# Shaping a nanobody against a DUF5655 protein

The surface this nanobody covers is made almost entirely of loops. They present a methionine and a tryptophan for hydrophobic packing, among positively charged arginines and negatively charged aspartates. The patch belongs to a DUF5655 domain-containing protein from Sphingobacteriaceae.

Target sequence: MKDRVIKNDWRTFDMPELCEVAKMNRALSKEEYQLLVCGFKPRDMDDRWFLYVQNDWVFLHRSWTGHCIFKLKLEVSSDNVILTDIHINRDSDQYRSVNLEADKDEVNSILTSLLGLIRSSFC

Starting nanobody: QVQLQESGGGLVQPGGSLRLSCAASGSMSNSLVAGWYRQAPGKQRELVAAIDAHGMTLYADSVKGRFTISRDNAKNTVYLQMNSLKPEDTAVYYCTAYDVILDASYWGQGTQVTVSS

Co-folded model of the target and the binder:
């Protein structure tokens, strides 16, 4: 049995005031949501993301700087789970991208990869 | 570009201690995470410990409480203090670093640690 990852399991810094907010609207399956709320703590130097879920937000921190690069709003209902909004770090000292659509693609890729790793860890 | 040189390996009896050093040529930036991996004969390379520029550490379960990683940015050096050594700690220990911003990895050549009576 594995404990849920929480914010204090890693050193983190909050999303800076310089950030961009946009719509994400990614639906999650029930399984994906259950895996996501377990979170992900870096296992070695090659794992680049720390993920935790708190107060209906998904937080993605670069594991080895601690900076919050993305946070995503969860909306959970009886029928579905949706990541509705994305907040993106725009402090160029912490995150160099400035392209919103590339960032959305990157977040989707990160989530897909992390969900796979979380699934493997539980099995 | 960073070059890494390990030192401090050797032969030690069970229960003994060693301190490994990893000297970096060039600047250890605030985006660098550094650490130690080890590889015993016939086994896969495994994490021992890692430390980032802000002092966040990660240890393998097998070494927690016995090993301590530390970092001296002024000297561009990372240390691994290994206490209460056991025969299963016998391995080649590699210093490694990863630059989070440049997405670049660096490896030392390794230093042998042998724990035997």
């Amino acid at each position: 049995m594995k404990d849920r990852v929480i914010k204090n399991d890693w050193r983190t810094f909050d999303m800076p005031e310089l950030c961009e907010v946009a719509k994400m609207n990614r639906a999650l399956s029930k399984e994906e949501y259950q895996l996501l709320v377990c979170g992900f703590k870096p296992r070695d130097m090659d794992d680049r993301w720390f993920l935790y879920v708190q107060n209906d937000w998904v937080f993605l921190h670069r594991s080895w700087t601690g900076h919050c690069i993305f946070k995503l709003k969860l909306e959970v209902s009886s029928d579905n789970v949706i990541l509705t909004d994305i907040h993106i770090n725009r402090d160029s000292d912490q995150y160099r991208s400035v392209n919103l659509e590339a960032d959305k693609d990157e977040v989707n890729s990160i989530l897909t990869s992390l969900l796979g790793l979380i699934r493997s860890s539980f099995c | 570009q960073v070059q890494l040189q390990e030192s401090g390996g050797g032969l030690v009896q069970p229960g003994g201690s060693l301190r490994l050093s990893c000297a970096a040529s060039g600047s250890m930036s605030n985006s660098l995470v550094a650490g130690w991996y080890r590889q015993a004969p016939g086994k896969q390379r495994e994490l021992v410990a890692a430390i980032d520029a802000h002092g966040m550490t990660l240890y393998a379960d097998s070494v927690k409480g016995r090993f301590t990683i530390s970092r001296d940015n002024a000297k561009n050096t990372v240390y691994l203090q290994m206490n209460s050594l056991k025969p299963e700690d016998t391995a080649v220990y590699y210093c490694t670093a990863y630059d989070v911003i440049l997405d670049a990895s660096y490896w030392g050549q390794g230093t042998q640690v042998t724990v035997s009576s």

Every structure and binding outcome here comes from computer prediction, with nothing measured in the lab. Residues are numbered sequentially along each chain, without an antibody numbering scheme, and CDR1, CDR2 and CDR3 are the nanobody's three variable loops. Each mutant is built on the working design, meaning the best nanobody so far, and compared with it.

Mutant 1. Alanine 50 goes to isoleucine and valine 100 to glutamate. The alanine, in CDR2, sits against the target's Met45 and Trp64. The valine, in CDR3, touches target Arg62, Trp64 and Thr65, and its backbone hydrogen-bonds to Arg62. The pair is predicted to diminish binding sharply, leaving no reliable docked structure. Isoleucine may be too bulky for the alanine's space, though either substitution could be responsible.

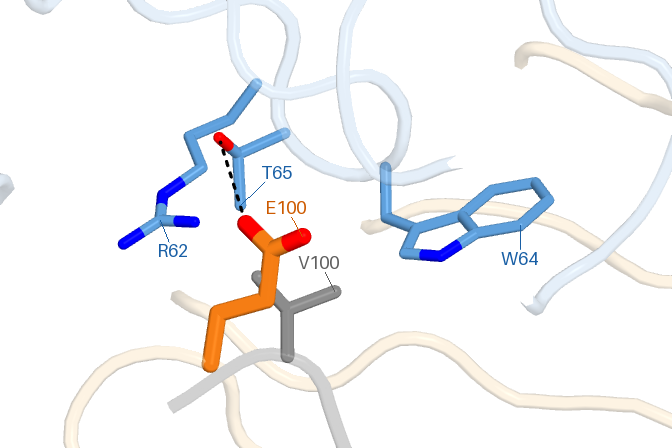
Valine 100 to glutamate, with the old side chain in gray, the new one in orange, and target Arg62, Trp64 and Thr65 in blue. In every panel, a dashed line is a polar contact in that particular model; the text goes by what most predictions agree on, which may be fewer bonds.

Mutant 2. Methionine 56, which lies against the target's Trp10 and Arg11 from CDR2, changes to threonine. Predicted binding stays about the same, so the substitution is not kept. Threonine still reaches Trp10 but lets go of Arg11, suggesting that this contact adds little.

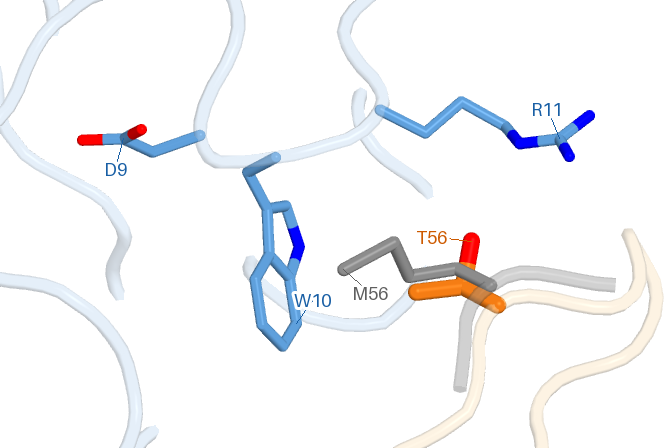
Methionine 56 to threonine beside target Asp9, Trp10 and Arg11.

Mutant 3. This one combines valine 33 to glutamine in CDR1 with alanine 50 to valine and aspartate 52 to asparagine in CDR2. All three original residues touch the target's Trp64, and the first two also meet Met45. Binding is predicted to diminish greatly, and the nanobody's placement becomes uncertain. Added bulk and polarity around these two hydrophobic side chains are a plausible cause.

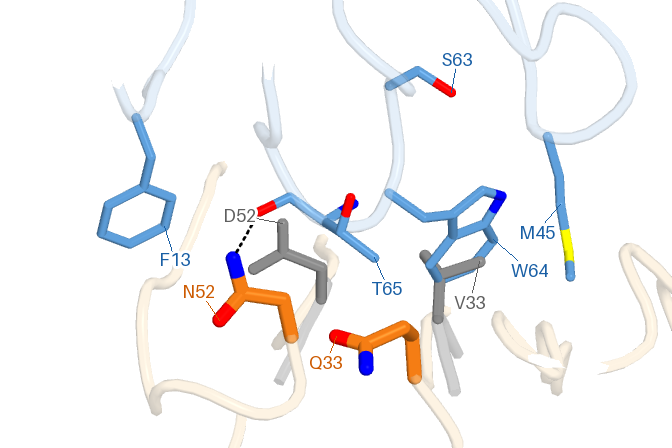
Valine 33 to glutamine and aspartate 52 to asparagine near target Phe13, Met45, Trp64 and Thr65.

Mutant 4. Alanine 34, a CDR1 residue that only grazes target Met45, goes to leucine, while methionine 56, against target Trp10 and Arg11, goes to arginine. Together they are predicted to diminish binding. There is no dependable complex to inspect, but the new arginine may be repelled by the like charge of Arg11.

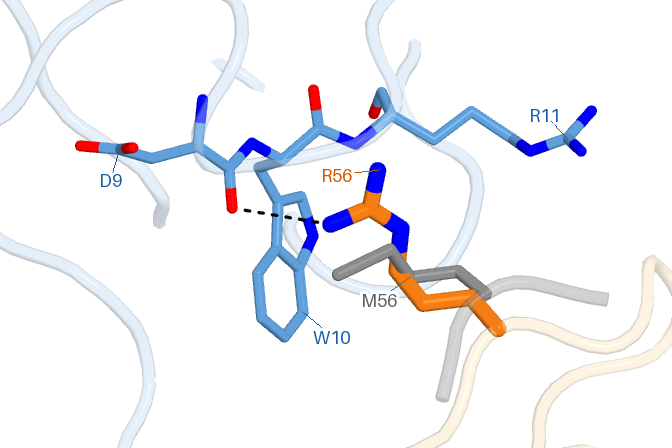
Methionine 56 to arginine beside target Asp9, Trp10 and Arg11.

Mutant 5. The substitutions are glycine 35 to valine, histidine 54 to glutamate and methionine 56 to leucine. The glycine, in CDR1, brushes target Met45. The histidine, in CDR2, touches target Arg11 and Phe13, with a backbone hydrogen bond to Arg11, and the methionine covers Trp10 and Arg11. The prediction is for severely diminished binding, with no settled orientation. Glycine has no side chain, so valine might crowd Met45, although its effect cannot be separated from the others.

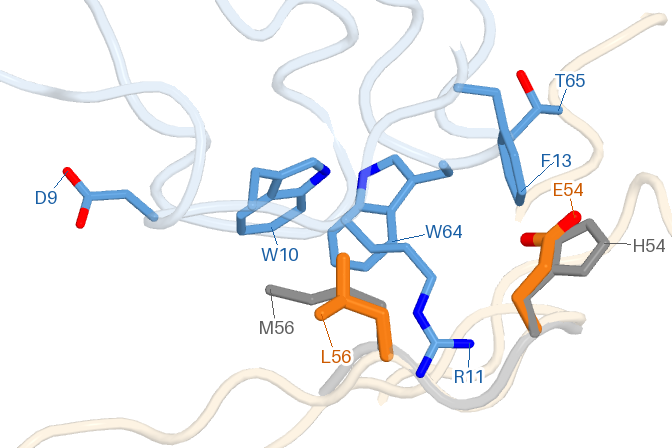
Methionine 56 to leucine and histidine 54 to glutamate, overlaid on the working design's pose near target Trp10, Arg11 and Phe13.

Mutant 6. Glycine 35 changes to tyrosine near target Met45, methionine 56 to phenylalanine by target Trp10 and Arg11, and tyrosine 98 to phenylalanine. Tyr98, in CDR3, leans on the target's Arg48 and hydrogen-bonds to it. This set is predicted to diminish binding heavily, and no convincing complex emerges. A ring at position 35 may not fit, and phenylalanine at 98 lacks tyrosine's hydrogen-bonding hydroxyl.

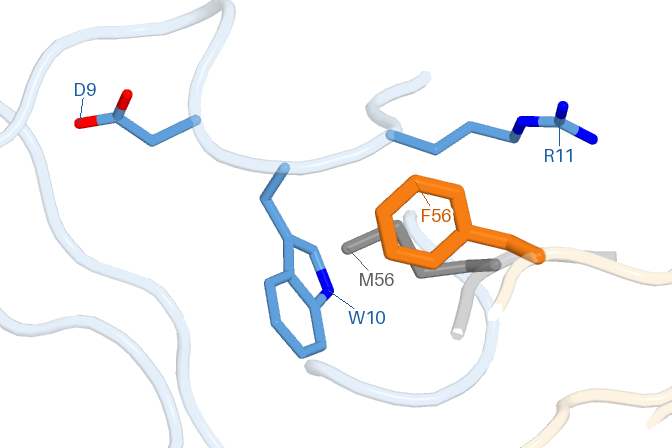
Methionine 56 to phenylalanine, overlaid on the working design's pose beside target Asp9, Trp10 and Arg11.

Mutant 7. In CDR2, alanine 50 goes to proline and glycine 55 to arginine. The alanine rests on target Met45 and Trp64, while the glycine just skims Arg11. Predicted binding diminishes steeply, and the nanobody cannot be placed with confidence. Both substitutions restrict the shapes the backbone can adopt, so they may distort the loop.

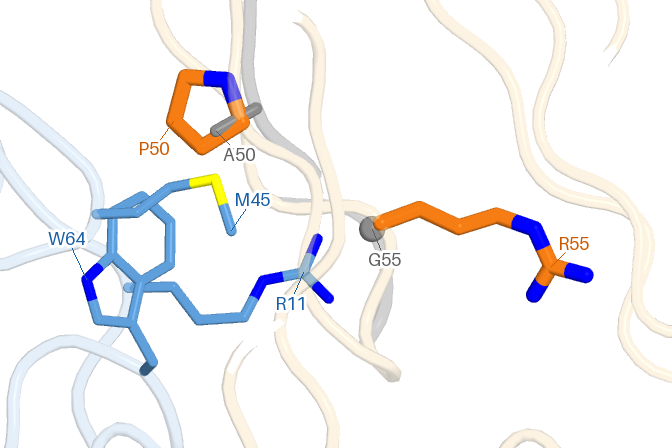
Alanine 50 to proline and glycine 55 to arginine, overlaid on the working design's pose with target Arg11, Met45 and Trp64.

Mutant 8. Serine 105, a CDR3 residue with no consistent target contact, changes to arginine. This is predicted to boost binding, and the mutant becomes the working design. The arginine lies against target Met45 and forms a salt bridge with Asp46, probably succeeding because it has both the reach and the charge that serine lacks. That apparently outweighs losses elsewhere: the nanobody's His54 leaves target Phe13, and its Tyr98 leaves target Arg48.

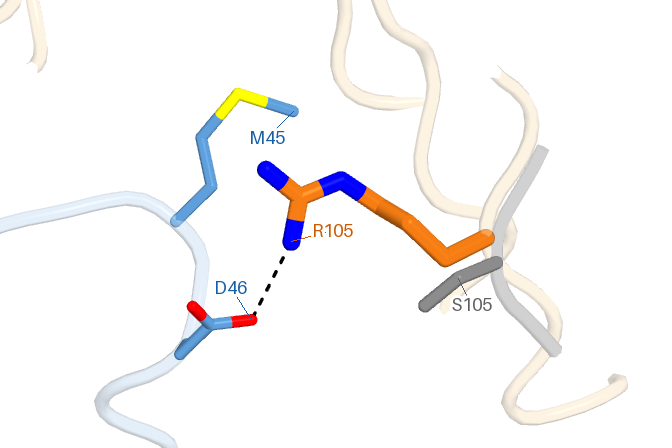
Serine 105 to arginine beside target Met45 and Asp46.

Mutant 9. Histidine 54 goes to tyrosine, leucine 58 to isoleucine and valine 100 to aspartate. In the working design the histidine contacts target Arg11, the CDR2 leucine spans target Trp10, Arg43, Asp44 and Trp64, and the valine touches target Thr65. Binding is predicted to be essentially unchanged, and the mutant is set aside. Asp100 gains a salt bridge with target Arg62 and hydrogen bonds to the backbone of Trp64 and Thr65. Losses may offset this, since position 54 gives up its backbone hydrogen bond to Arg11, position 58 leaves Arg43, and the nanobody's Ala50 and Asp52 leave Trp64.

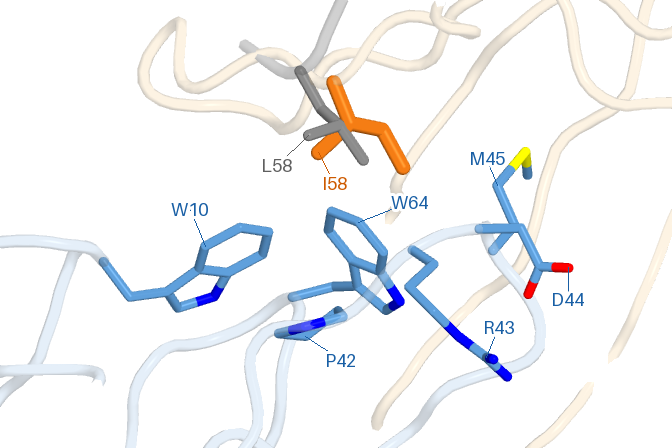
Leucine 58 to isoleucine among target Trp10, Arg43, Asp44 and Trp64.

Mutant 10. Serine 31, in CDR1 and without a stable partner on the target, changes to aspartate. Predicted binding holds level, and serine stays. The aspartate finds no lasting contact either, which likely explains why its charge matters so little.

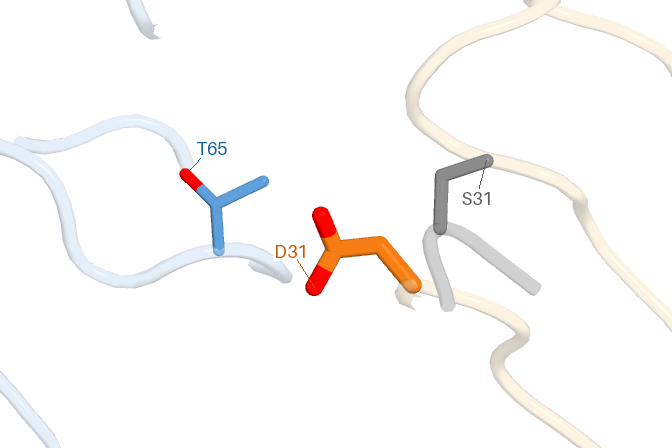
Serine 31 to aspartate near target Thr65.

Mutant 11. Three CDR3 residues change: threonine 96 to tryptophan, aspartate 103 to glycine and arginine 105 back to serine. The threonine and arginine touch target Met45, while the aspartate and arginine form salt bridges with target Arg48 and Asp46, respectively. The combination is predicted to diminish binding drastically and yields no trustworthy pose. It removes two charge pairs while putting a very large ring beside Met45, and any of these could contribute.

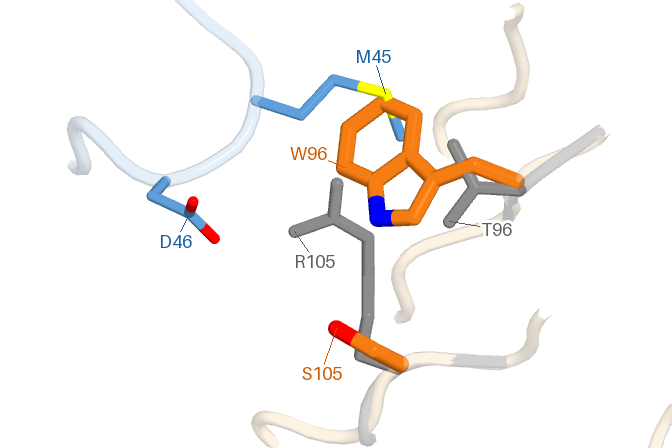
Threonine 96 to tryptophan and arginine 105 to serine, overlaid on the working design's pose beside target Met45 and Asp46.

Mutant 12. Valine 33 goes to alanine, histidine 54 to tyrosine and leucine 102 to threonine. The valine touches target Met45 and Trp64, the histidine holds target Arg11, and the CDR3 leucine has no regular contact. The trio is predicted to boost binding and is carried forward. Ala33 keeps only Trp64, Tyr54 spreads across target Arg11, Phe13 and Thr65, and Thr102 remains free. In CDR3, Tyr98 regains its hydrogen bond to target Arg48, Val100 meets target Trp64 and Ile101 meets target Gln94, although Arg105 slips off Met45. Tyrosine's larger ring may help, but it also appears in the neutral mutant 9, so the credit belongs to the combination.

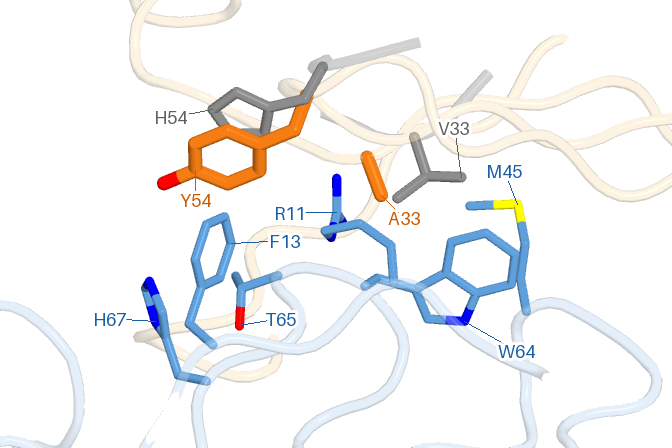
Histidine 54 to tyrosine and valine 33 to alanine with target Arg11, Phe13, Met45, Trp64 and Thr65.

Mutant 13. Glycine 35, at the edge of target Met45, changes to leucine, and arginine 105, paired with target Asp46, to lysine. Binding is predicted to diminish markedly, with no well-defined complex. Lysine preserves the positive charge, which makes crowding by leucine the likelier explanation, though neither is tested alone.

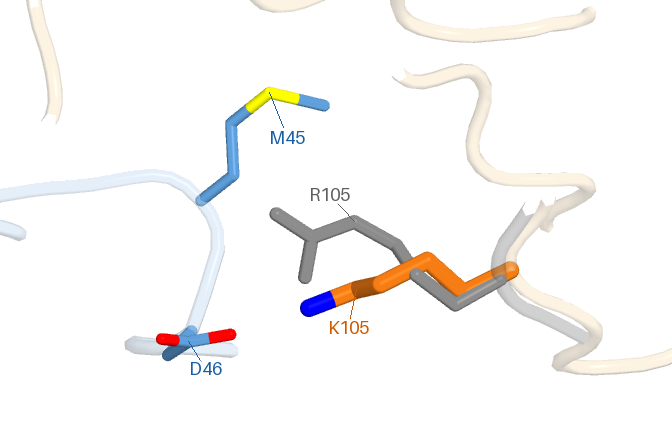
Arginine 105 to lysine, overlaid on the working design's pose beside target Met45 and Asp46.

Mutant 14. Leucine 58 goes to isoleucine, tyrosine 98 to histidine and aspartate 103 to alanine. The leucine now touches target Arg43, Asp44 and Trp64. The other two each engage target Arg48 and Arg62, the tyrosine through hydrogen bonds and the aspartate through salt bridges. These substitutions are predicted to diminish binding greatly. Ile58 contacts target Trp10 and Trp64, His98 rests on Arg48 and bonds to the backbone of target Met45, and Ala103 hardly reaches Arg48. The salt bridge from the nanobody's Asp52 to target Arg11 also disappears. Leaving these arginines without acidic partners is a likely cause.

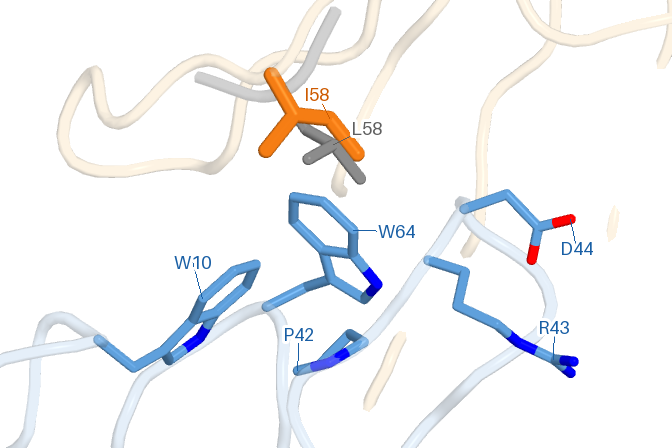
Leucine 58 to isoleucine with target Trp10, Pro42, Arg43, Asp44 and Trp64.

Mutant 15. Alanine 34 changes to leucine and valine 100 to glycine. The alanine grazes target Met45, while the valine contacts target Arg62, Trp64 and Thr65. Here the prediction is a boost in binding, and both substitutions join the working design. Leu34 still scarcely meets Met45, and Gly100 retains only the backbone hydrogen bond to Arg62. The nanobody's Met56 gains target Trp64, but its Leu58 leaves target Arg43 and its Tyr98 loses the hydrogen bond to target Arg48. These contacts do not readily explain the gain. Leucine's acceptance here does point toward Arg56 as the trouble in mutant 4.

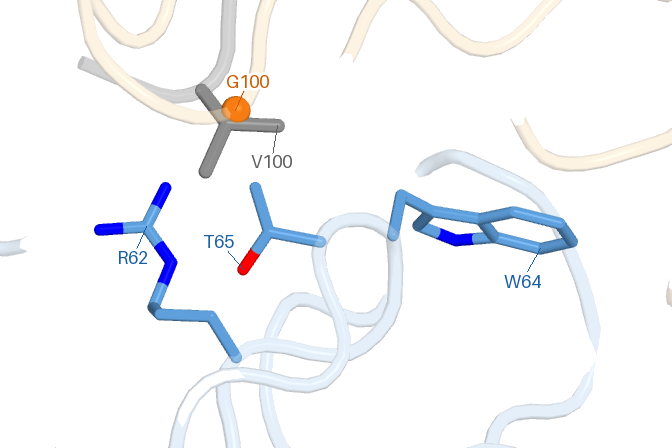
Valine 100 to glycine beside target Arg62, Trp64 and Thr65.

Mutant 16. Glycine 100, bonded through its backbone to target Arg62, goes to aspartate, and isoleucine 101, against target Gln94, goes to valine. The mutant is predicted to diminish binding. Yet Asp100 adds packing, a salt bridge with Arg62 and hydrogen bonds to the backbone of target Trp64 and Thr65, while Val101 shifts to target Arg96. As in mutant 9, these extra bonds come with no overall gain. Stripping water from the aspartate may cost as much as its bonds return, or the shorter valine may be responsible.

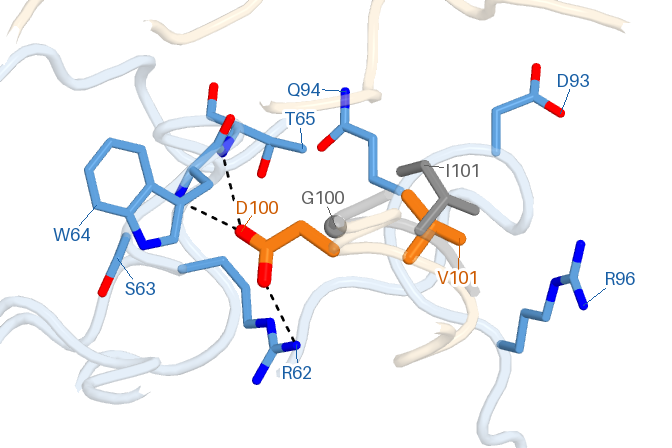
Glycine 100 to aspartate and isoleucine 101 to valine near target Arg62, Trp64, Thr65, Gln94 and Arg96.

Mutant 17. Glycine 35, in faint contact with target Met45, changes to glutamine. That alone is predicted to diminish binding severely and leaves no credible docking arrangement. The position probably lacks room for a side chain this large, or needs glycine's backbone freedom. Either reading fits the earlier mutants carrying valine, tyrosine or leucine there.

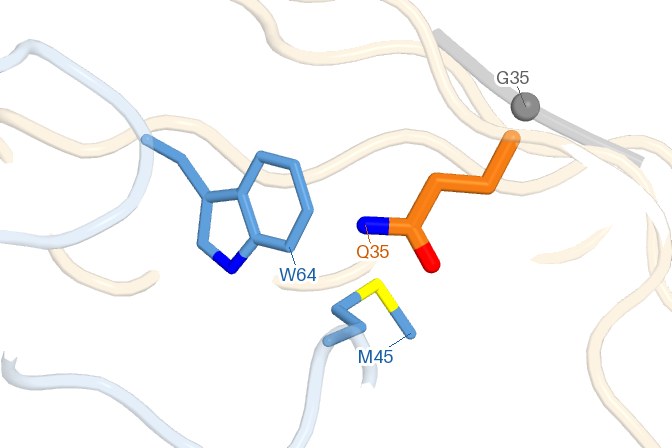
Glycine 35 to glutamine beside target Met45 and Trp64.

Mutant 18. Glycine 35 goes to leucine, leucine 58 to proline and isoleucine 101 to asparagine. On the target, the glycine borders Met45, the leucine covers Trp10, Asp44 and Trp64, and the isoleucine touches Gln94. Predicted binding is strongly diminished, and the pose is unresolved. Replacing Gly35 may be enough to account for this, though proline could also disturb the CDR2 backbone.

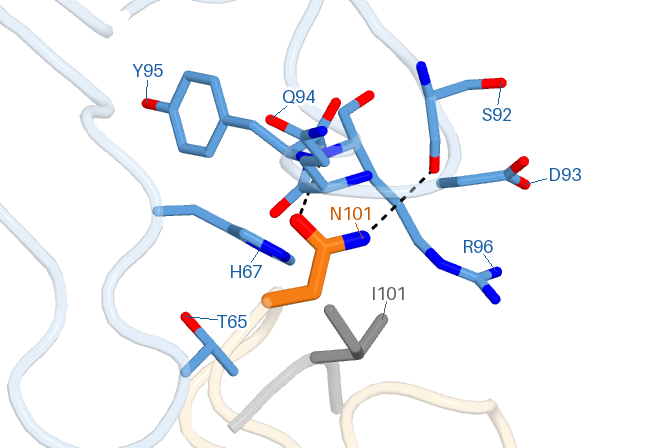
Isoleucine 101 to asparagine near target Thr65, His67, Gln94 and Arg96.

The best design overall is mutant 15. It carries valine 33 to alanine, alanine 34 to leucine, histidine 54 to tyrosine, valine 100 to glycine, leucine 102 to threonine and serine 105 to arginine. Together these are predicted to boost binding greatly over the starting nanobody, and the interface is modelled with confidence.

Final nanobody: QVQLQESGGGLVQPGGSLRLSCAASGSMSNSLALGWYRQAPGKQRELVAAIDAYGMTLYADSVKGRFTISRDNAKNTVYLQMNSLKPEDTAVYYCTAYDGITDARYWGQGTQVTVSS

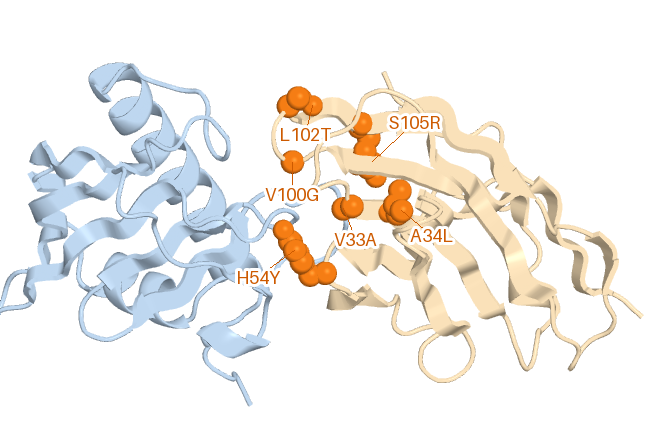
The whole final complex, with the target in pale blue, the nanobody in pale orange and the side chains that differ from the start as orange spheres.

For this target, the predictions favor a binder that surrounds Met45 and Trp64 while leaving them room. The nanobody does so with small residues at Ala33, Gly35, Ala50 and Thr96. Its framework Tyr37 hydrogen-bonds to the backbone of target Met45 and its Leu47 rests on target Asp44, though neither is varied here. Larger CDR2 side chains extend the cover, with aromatic Tyr54 over target Arg11 and Phe13, and hydrophobic Met56 and Leu58 over target Trp10 and Trp64. Threonine is also tolerated at position 56.

Around that center, the predictions favor complementary charges. The nanobody's Arg105, paired with target Asp46, is the one gain traced to a single substitution. Its Asp52 meets target Arg11, and its Asp103 meets target Arg48 and Arg62, while its Tyr98 and the backbone of its Gly100 also hydrogen-bond to Arg62.

The clearest thing to avoid is replacing the nanobody's Gly35. Mutants with several substitutions also argue, less directly, against enlarging Ala50, placing arginine near target Arg11 or removing Asp103. Extra contacts alone do not guarantee stronger predicted binding: at position 100, the favored design manages with glycine and a backbone hydrogen bond.